# A Minibinder Against a Helix-Turn-Helix Regulator

A tryptophan projected from a helix in the binding site, offering a broad aromatic face and a ring NH able to donate a hydrogen bond. It belonged to the target, a helix-turn-helix transcriptional regulator from an unclassified Polynucleobacter, and lay among prolines and basic side chains.

Target sequence, possibly one domain of the protein: MTIKSRNVTSEELQGYKRPKAVCAQYPISPASLWRKVKNGSFPKPVKLSEGITAFKILDLAEWEKDPLNYKAKP

Starting binder, 73 residues: SEEEENENDTEAQREAKRALRRFLRKYDGVDPGELESVRSLSSEELKDIFEAMAEYVDPDDAREMRRLIRRLS

Here is the predicted structure of the unmutated complex.
Amino acid sequence: MTIKSRNVTSEELQGYKRPKAVCAQYPISPASLWRKVKNGSFPKPVKLSEGITAFKILDLAEWEKDPLNYKAKP
Amino acid sequence: SEEEENENDTEAQREAKRALRRFLRKYDGVDPGELESVRSLSSEELKDIFEAMAEYVDPDDAREMRRLIRRLS
Repeated sequence: MTIKSRNVTSEELQGYKRPKAVCAQYPISPASLWRKVKNGSFPKPVKLSEGITAFKILDLAEWEKDPLNYKAKP
Repeated sequence: SEEEENENDTEAQREAKRALRRFLRKYDGVDPGELESVRSLSSEELKDIFEAMAEYVDPDDAREMRRLIRRLS
């Protein structure tokens, strides 16, 4: 039985949102998004593979509970 | 007045703003209108954005972002 490597697709990104989708859903400009990541007022993303940076949906859900007071962990 | 701000940009700032627009298209997939805010970014704001992005992008792009940070300093 051979286990094949999987190509990363939008369907395989369940549990993650790309920065484009984040900016569209939470009307945050791209510049503001990255500044918020820098200062800890928005969740840190993860690198899923080459060219693919995304945010965990569970982290976004936590941020949504209180966007004004959210603090990302170091 | 935005053209005057662009004319007042240093060569490093112009290069950094062009690079930032390319990176935002690659990683954030933004529309051209959403790139208007890049025009008015200060050197300090540009450095903050590159420092944040550099931790989460491809190694070659991160290296370029760090180079641009040095040029803006």

All complexes described here were computer models, and every binding outcome was a prediction rather than a measurement. Each variant carried one substitution and was compared with the incumbent, the leading design at that point.

## The loops and the tryptophan surface

D31K, in the loop after binder helix 1, was predicted to weaken binding. The aspartate had made no lasting target contact, whereas the lysine brought a positive charge near target K20. Repulsion may have contributed, although contacts also shifted elsewhere, with binder Y56 leaving the target's tryptophan, W34.

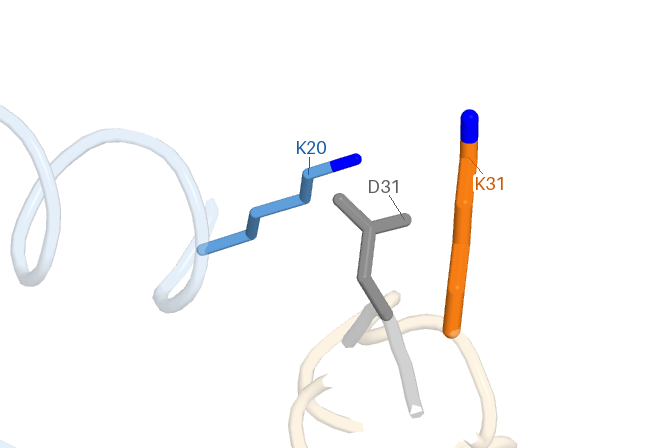
D31K near target K20, with the old binder overlaid on the new pose, the old side chain gray, the new one orange and target residues blue. Here and below, any dashes link polar atoms that lie close in one sampled model; a bond that most other predictions lack is treated as absent in the text.

M53F, in binder helix 3, was predicted to weaken binding greatly. The methionine had rested against target W34, but the phenylalanine variant could not be placed reliably. A rigid ring probably could not occupy the space taken by a flexible chain.

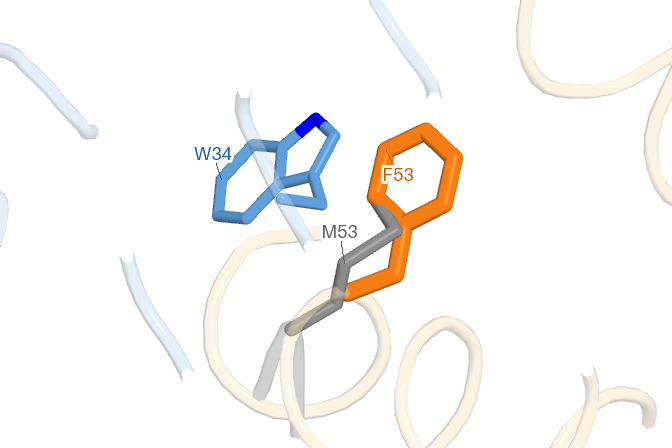
M53F beside target W34.

Weaker binding was predicted for D58N, in the loop after helix 3. The aspartate had touched target E50 and hydrogen-bonded to the backbone of target G51; asparagine maintained neither contact. A carboxylate is the stronger acceptor for a backbone NH, which may have outweighed its proximity to an acidic residue.

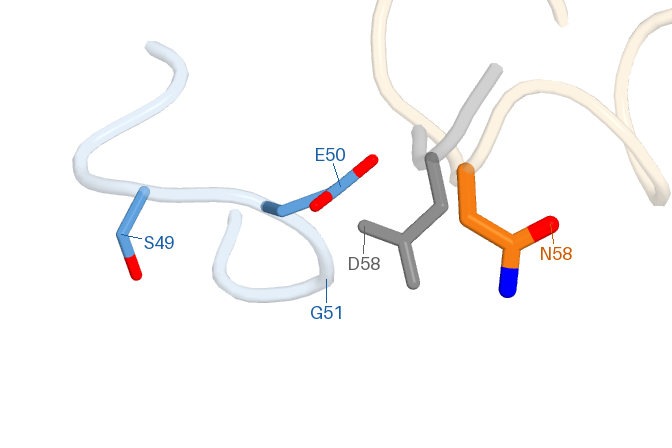
D58N with target S49, E50 and G51.

The binder loop substitution E34S was also predicted to weaken binding. The glutamate had only grazed target P30, and serine settled more closely against it, so the contacts did not explain the loss.

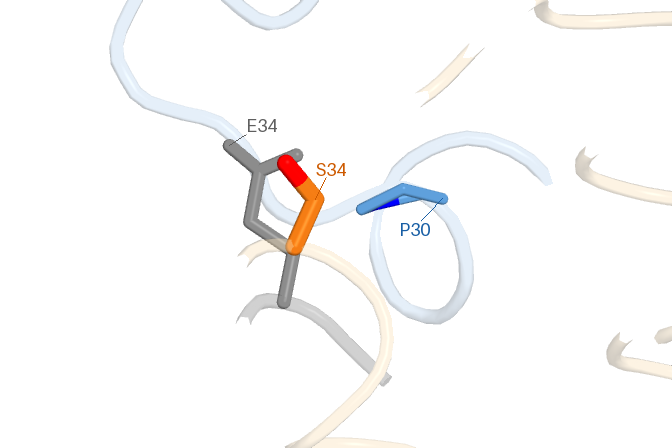
E34S near target P30.

With D28W, at the end of helix 1, predicted binding weakened sharply. The aspartate had fitted against target P19 and P30 and hydrogen-bonded to W34, while its backbone bonded to that of K20. Tryptophan gave no dependable complex, suggesting that this recess had no room for it.

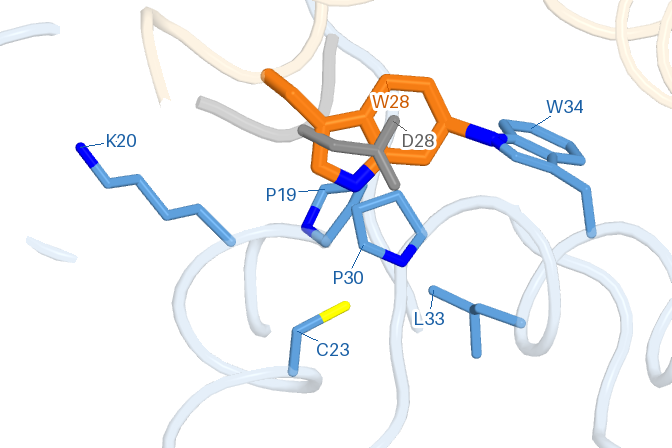
D28W among target P19, K20, P30 and W34.

## Helix 3 and the end of helix 1

I49V, in helix 3, was predicted to strengthen binding. Isoleucine had contacted target A31 and R35; valine kept both and also reached W34. Elsewhere, binder Y27 gained a backbone hydrogen bond to target R18, binder L41 met A31 and binder D48 met R35, although binder V30 left P30. Removing a methyl group may have let the helix seat more closely. This variant became the incumbent.

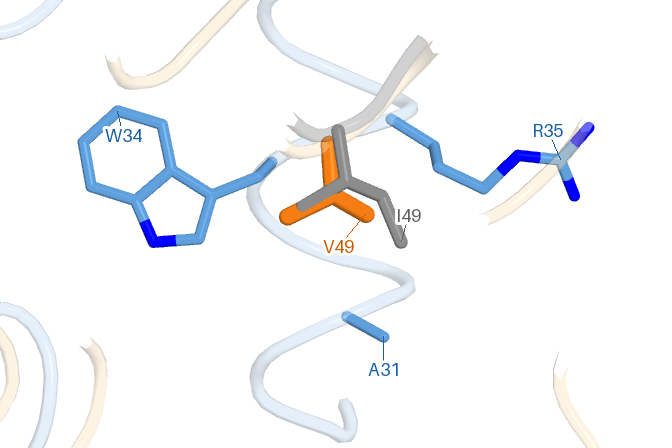
I49V against target A31, W34 and R35.

D28F was predicted to weaken binding severely. In place of the aspartate's contact with target P19 and hydrogen bonds to K20 and W34, it left no credible bound arrangement. As with tryptophan, aromatic bulk seemed the likely obstacle.

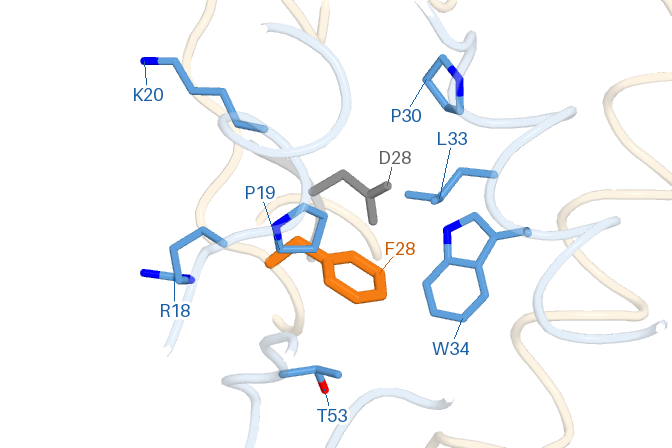
D28F near target P19, K20, P30 and W34.

For A52Y, in helix 3, the prediction was much weaker binding. The alanine methyl had sat against target W34 and K38, and with tyrosine the binder found no convincing position. The gap between the helices was probably too narrow for a ring.

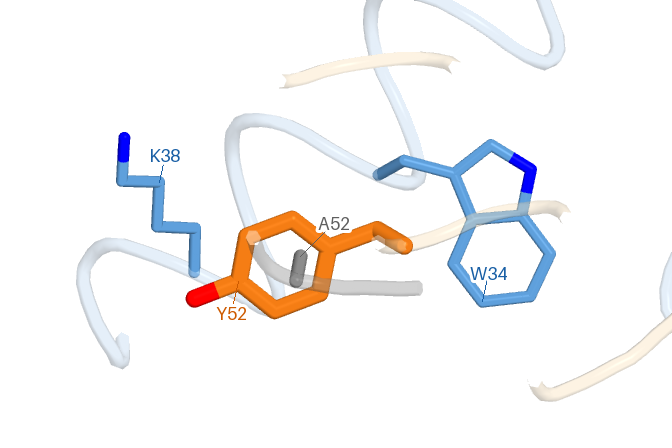
A52Y facing target W34 and K38.

E45Y, earlier in the same helix, was predicted to weaken binding. Glutamate had lain along target R35 and formed a salt bridge with it. Tyrosine touched R35 and A31 without the bridge, while binder L41 lost A31, binder V49 lost R35 and binder V30 regained P30. The ring may have displaced its neighbors.

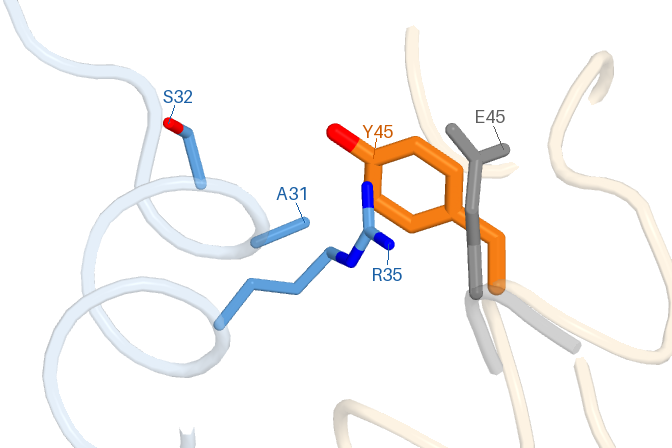
E45Y with target A31, S32 and R35.

## Polar contacts across the site

D31L weakened predicted binding. Both aspartate and leucine merely brushed target K20, so direct contacts offered little explanation. Since lysine had also fared worse, the aspartate may have supplied a favorable nearby charge or helped shape the loop.

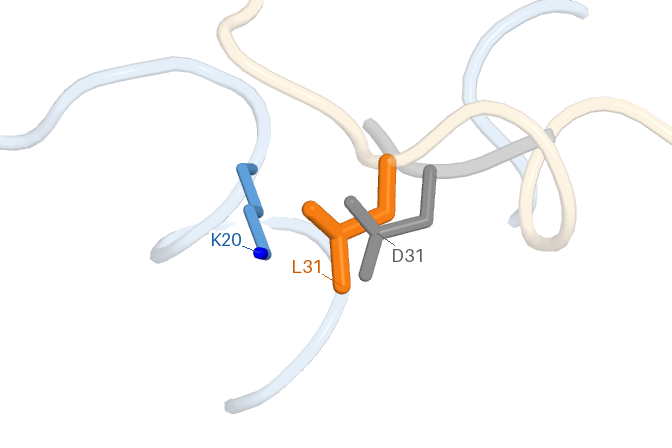
D31L near target K20.

E45Q left predicted binding essentially unchanged, and the incumbent stayed. Glutamine gave up the salt bridge but still lay against target R35. The charge therefore appeared dispensable, making shape the likelier problem with tyrosine.

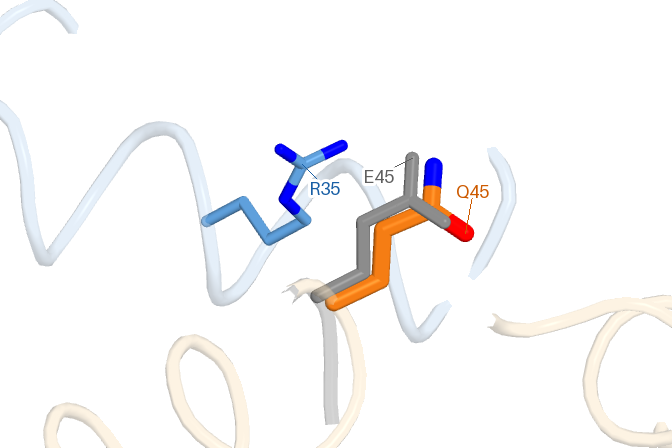
E45Q beside target R35.

D28A was predicted to weaken binding. Alanine preserved the contact with target P19 and the backbone bond to K20, and binder V30 returned to P30, but the hydrogen bond to W34 disappeared. This milder loss, compared with the aromatic substitutions, suggested that small size preserved the fit while the carboxylate added a useful bond.

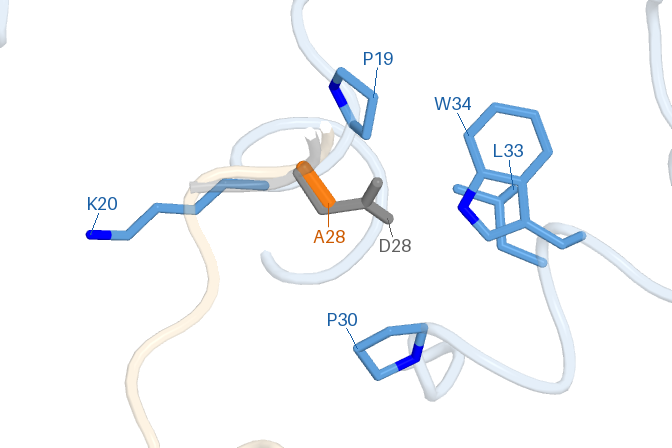
D28A among target P19, K20, P30 and W34.

A large weakening of binding was predicted for Y56Q, just after helix 3. Tyrosine had covered target W34 and P45 and hydrogen-bonded to the backbone at T53. Glutamine touched these same residues without that bond, and binder D48 lost its salt bridge with target R35. The ring's breadth and its hydroxyl's reach may both have mattered.

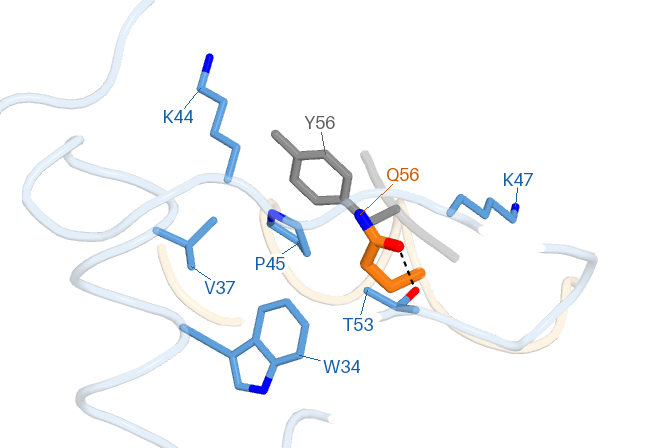
Y56Q near target W34, P45 and T53.

## The helix 3 face opposite W34

M53V was predicted to weaken binding drastically. Methionine had contacted target W34, whereas valine yielded no trustworthy complex. With both a larger and a smaller hydrophobic residue faring so poorly, the position appeared to need a long, unbranched, adaptable side chain.

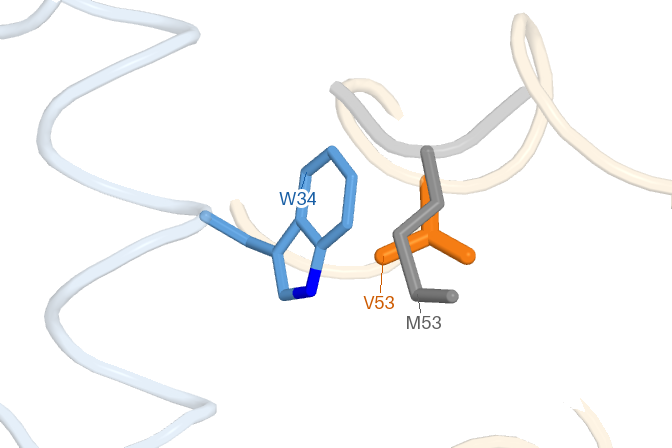
M53V beside target W34.

Stronger binding was predicted for A52G. Where alanine had pressed against target W34 and K38, glycine only skimmed those residues and V37. Glycine usually costs helix stability, but here removing the methyl may have relieved crowding, consistent with the result for tyrosine. The new incumbent carried I49V/A52G.

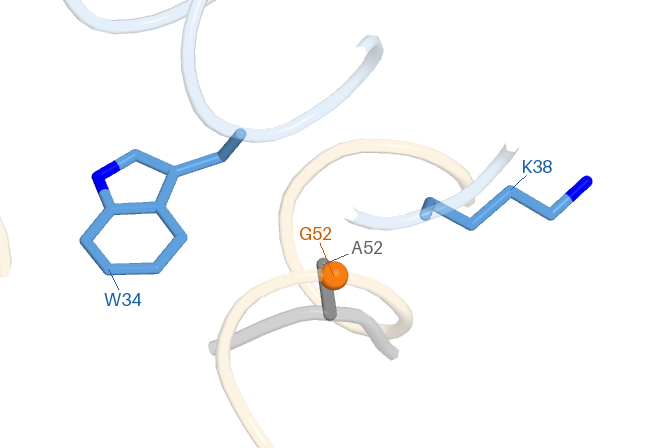
A52G facing target W34 and K38.

## The loop beside K20 and P30

G33S made no appreciable difference to predicted binding and was not retained. Neither glycine nor serine at this binder loop position held a persistent contact with the target.

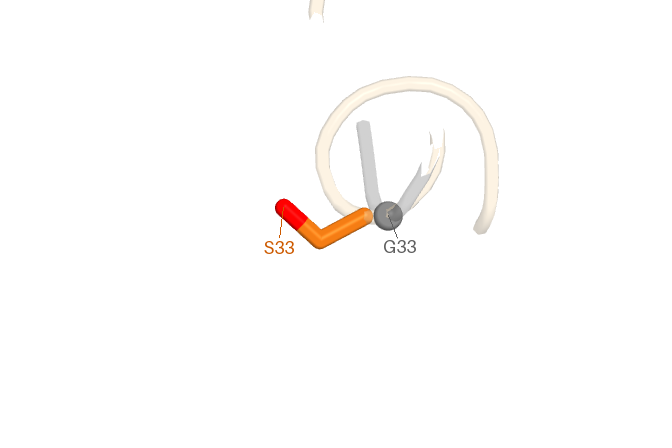
G33S, with no target residue close enough to be drawn.

V30F, in the same loop, was predicted to strengthen binding. Valine had reached only target P30, whereas phenylalanine spread across K20, C23 and P30, and binder E34 gained a salt bridge with K20. The ring probably suited the nonpolar patch formed by the proline, the cysteine and the lysine's hydrocarbon stem. This substitution was kept.

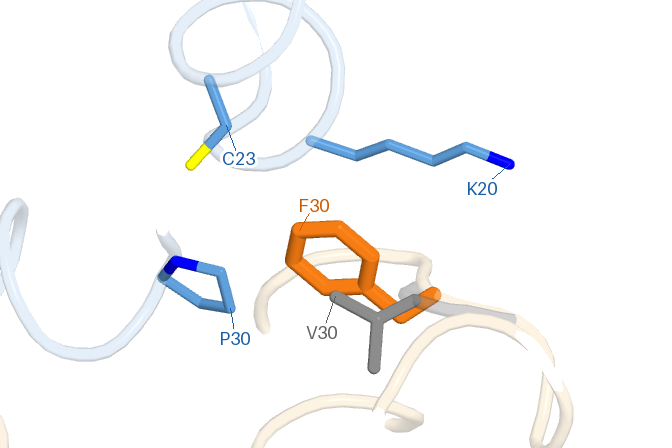
V30F against target K20, C23 and P30.

## What the target wants

The best design overall combined V30F/I49V/A52G. It was predicted to bind far more strongly than the starting binder, and its interface was modeled with confidence.

Final binder: SEEEENENDTEAQREAKRALRRFLRKYDGFDPGELESVRSLSSEELKDVFEGMAEYVDPDDAREMRRLIRRLS

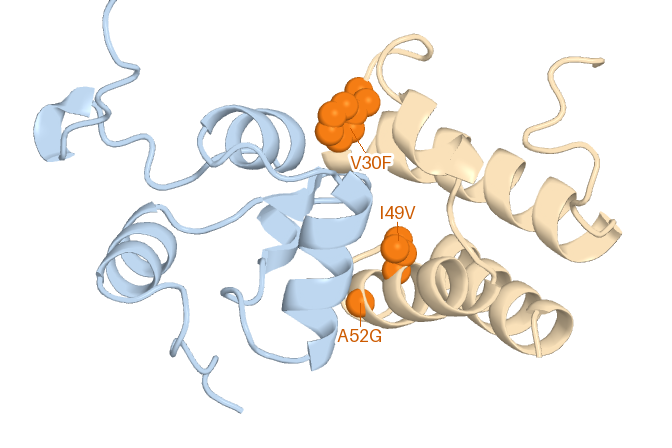
The final complex, with the target pale blue, the binder pale orange and the side chains changed by V30F/I49V/A52G as orange spheres.

The predictions favored a close fit around target W34. On the binder, that meant a compact hydrogen-bond acceptor at D28, a small hydrophobic side chain at V49, no side chain at G52 and a flexible methionine at M53. Aromatic rings at binder positions 28, 52 and 53 were strongly disfavored, as was valine at 53.

Rings were favored farther out, with binder F30 covering target K20, C23 and P30, and binder Y56 lying against K44 and P45 while bonding to T53. Aspartate was preferred at binder position 58, by the target's G51 backbone, and over lysine or leucine at position 31.

Binder acids E34, E45, D48 and E51 paired with the target's basic K20, R35 and K38 in the final model, although the last two acids were never varied. The predictions favored keeping E34 over serine, and accepted glutamate or glutamine at position 45 while disfavoring tyrosine.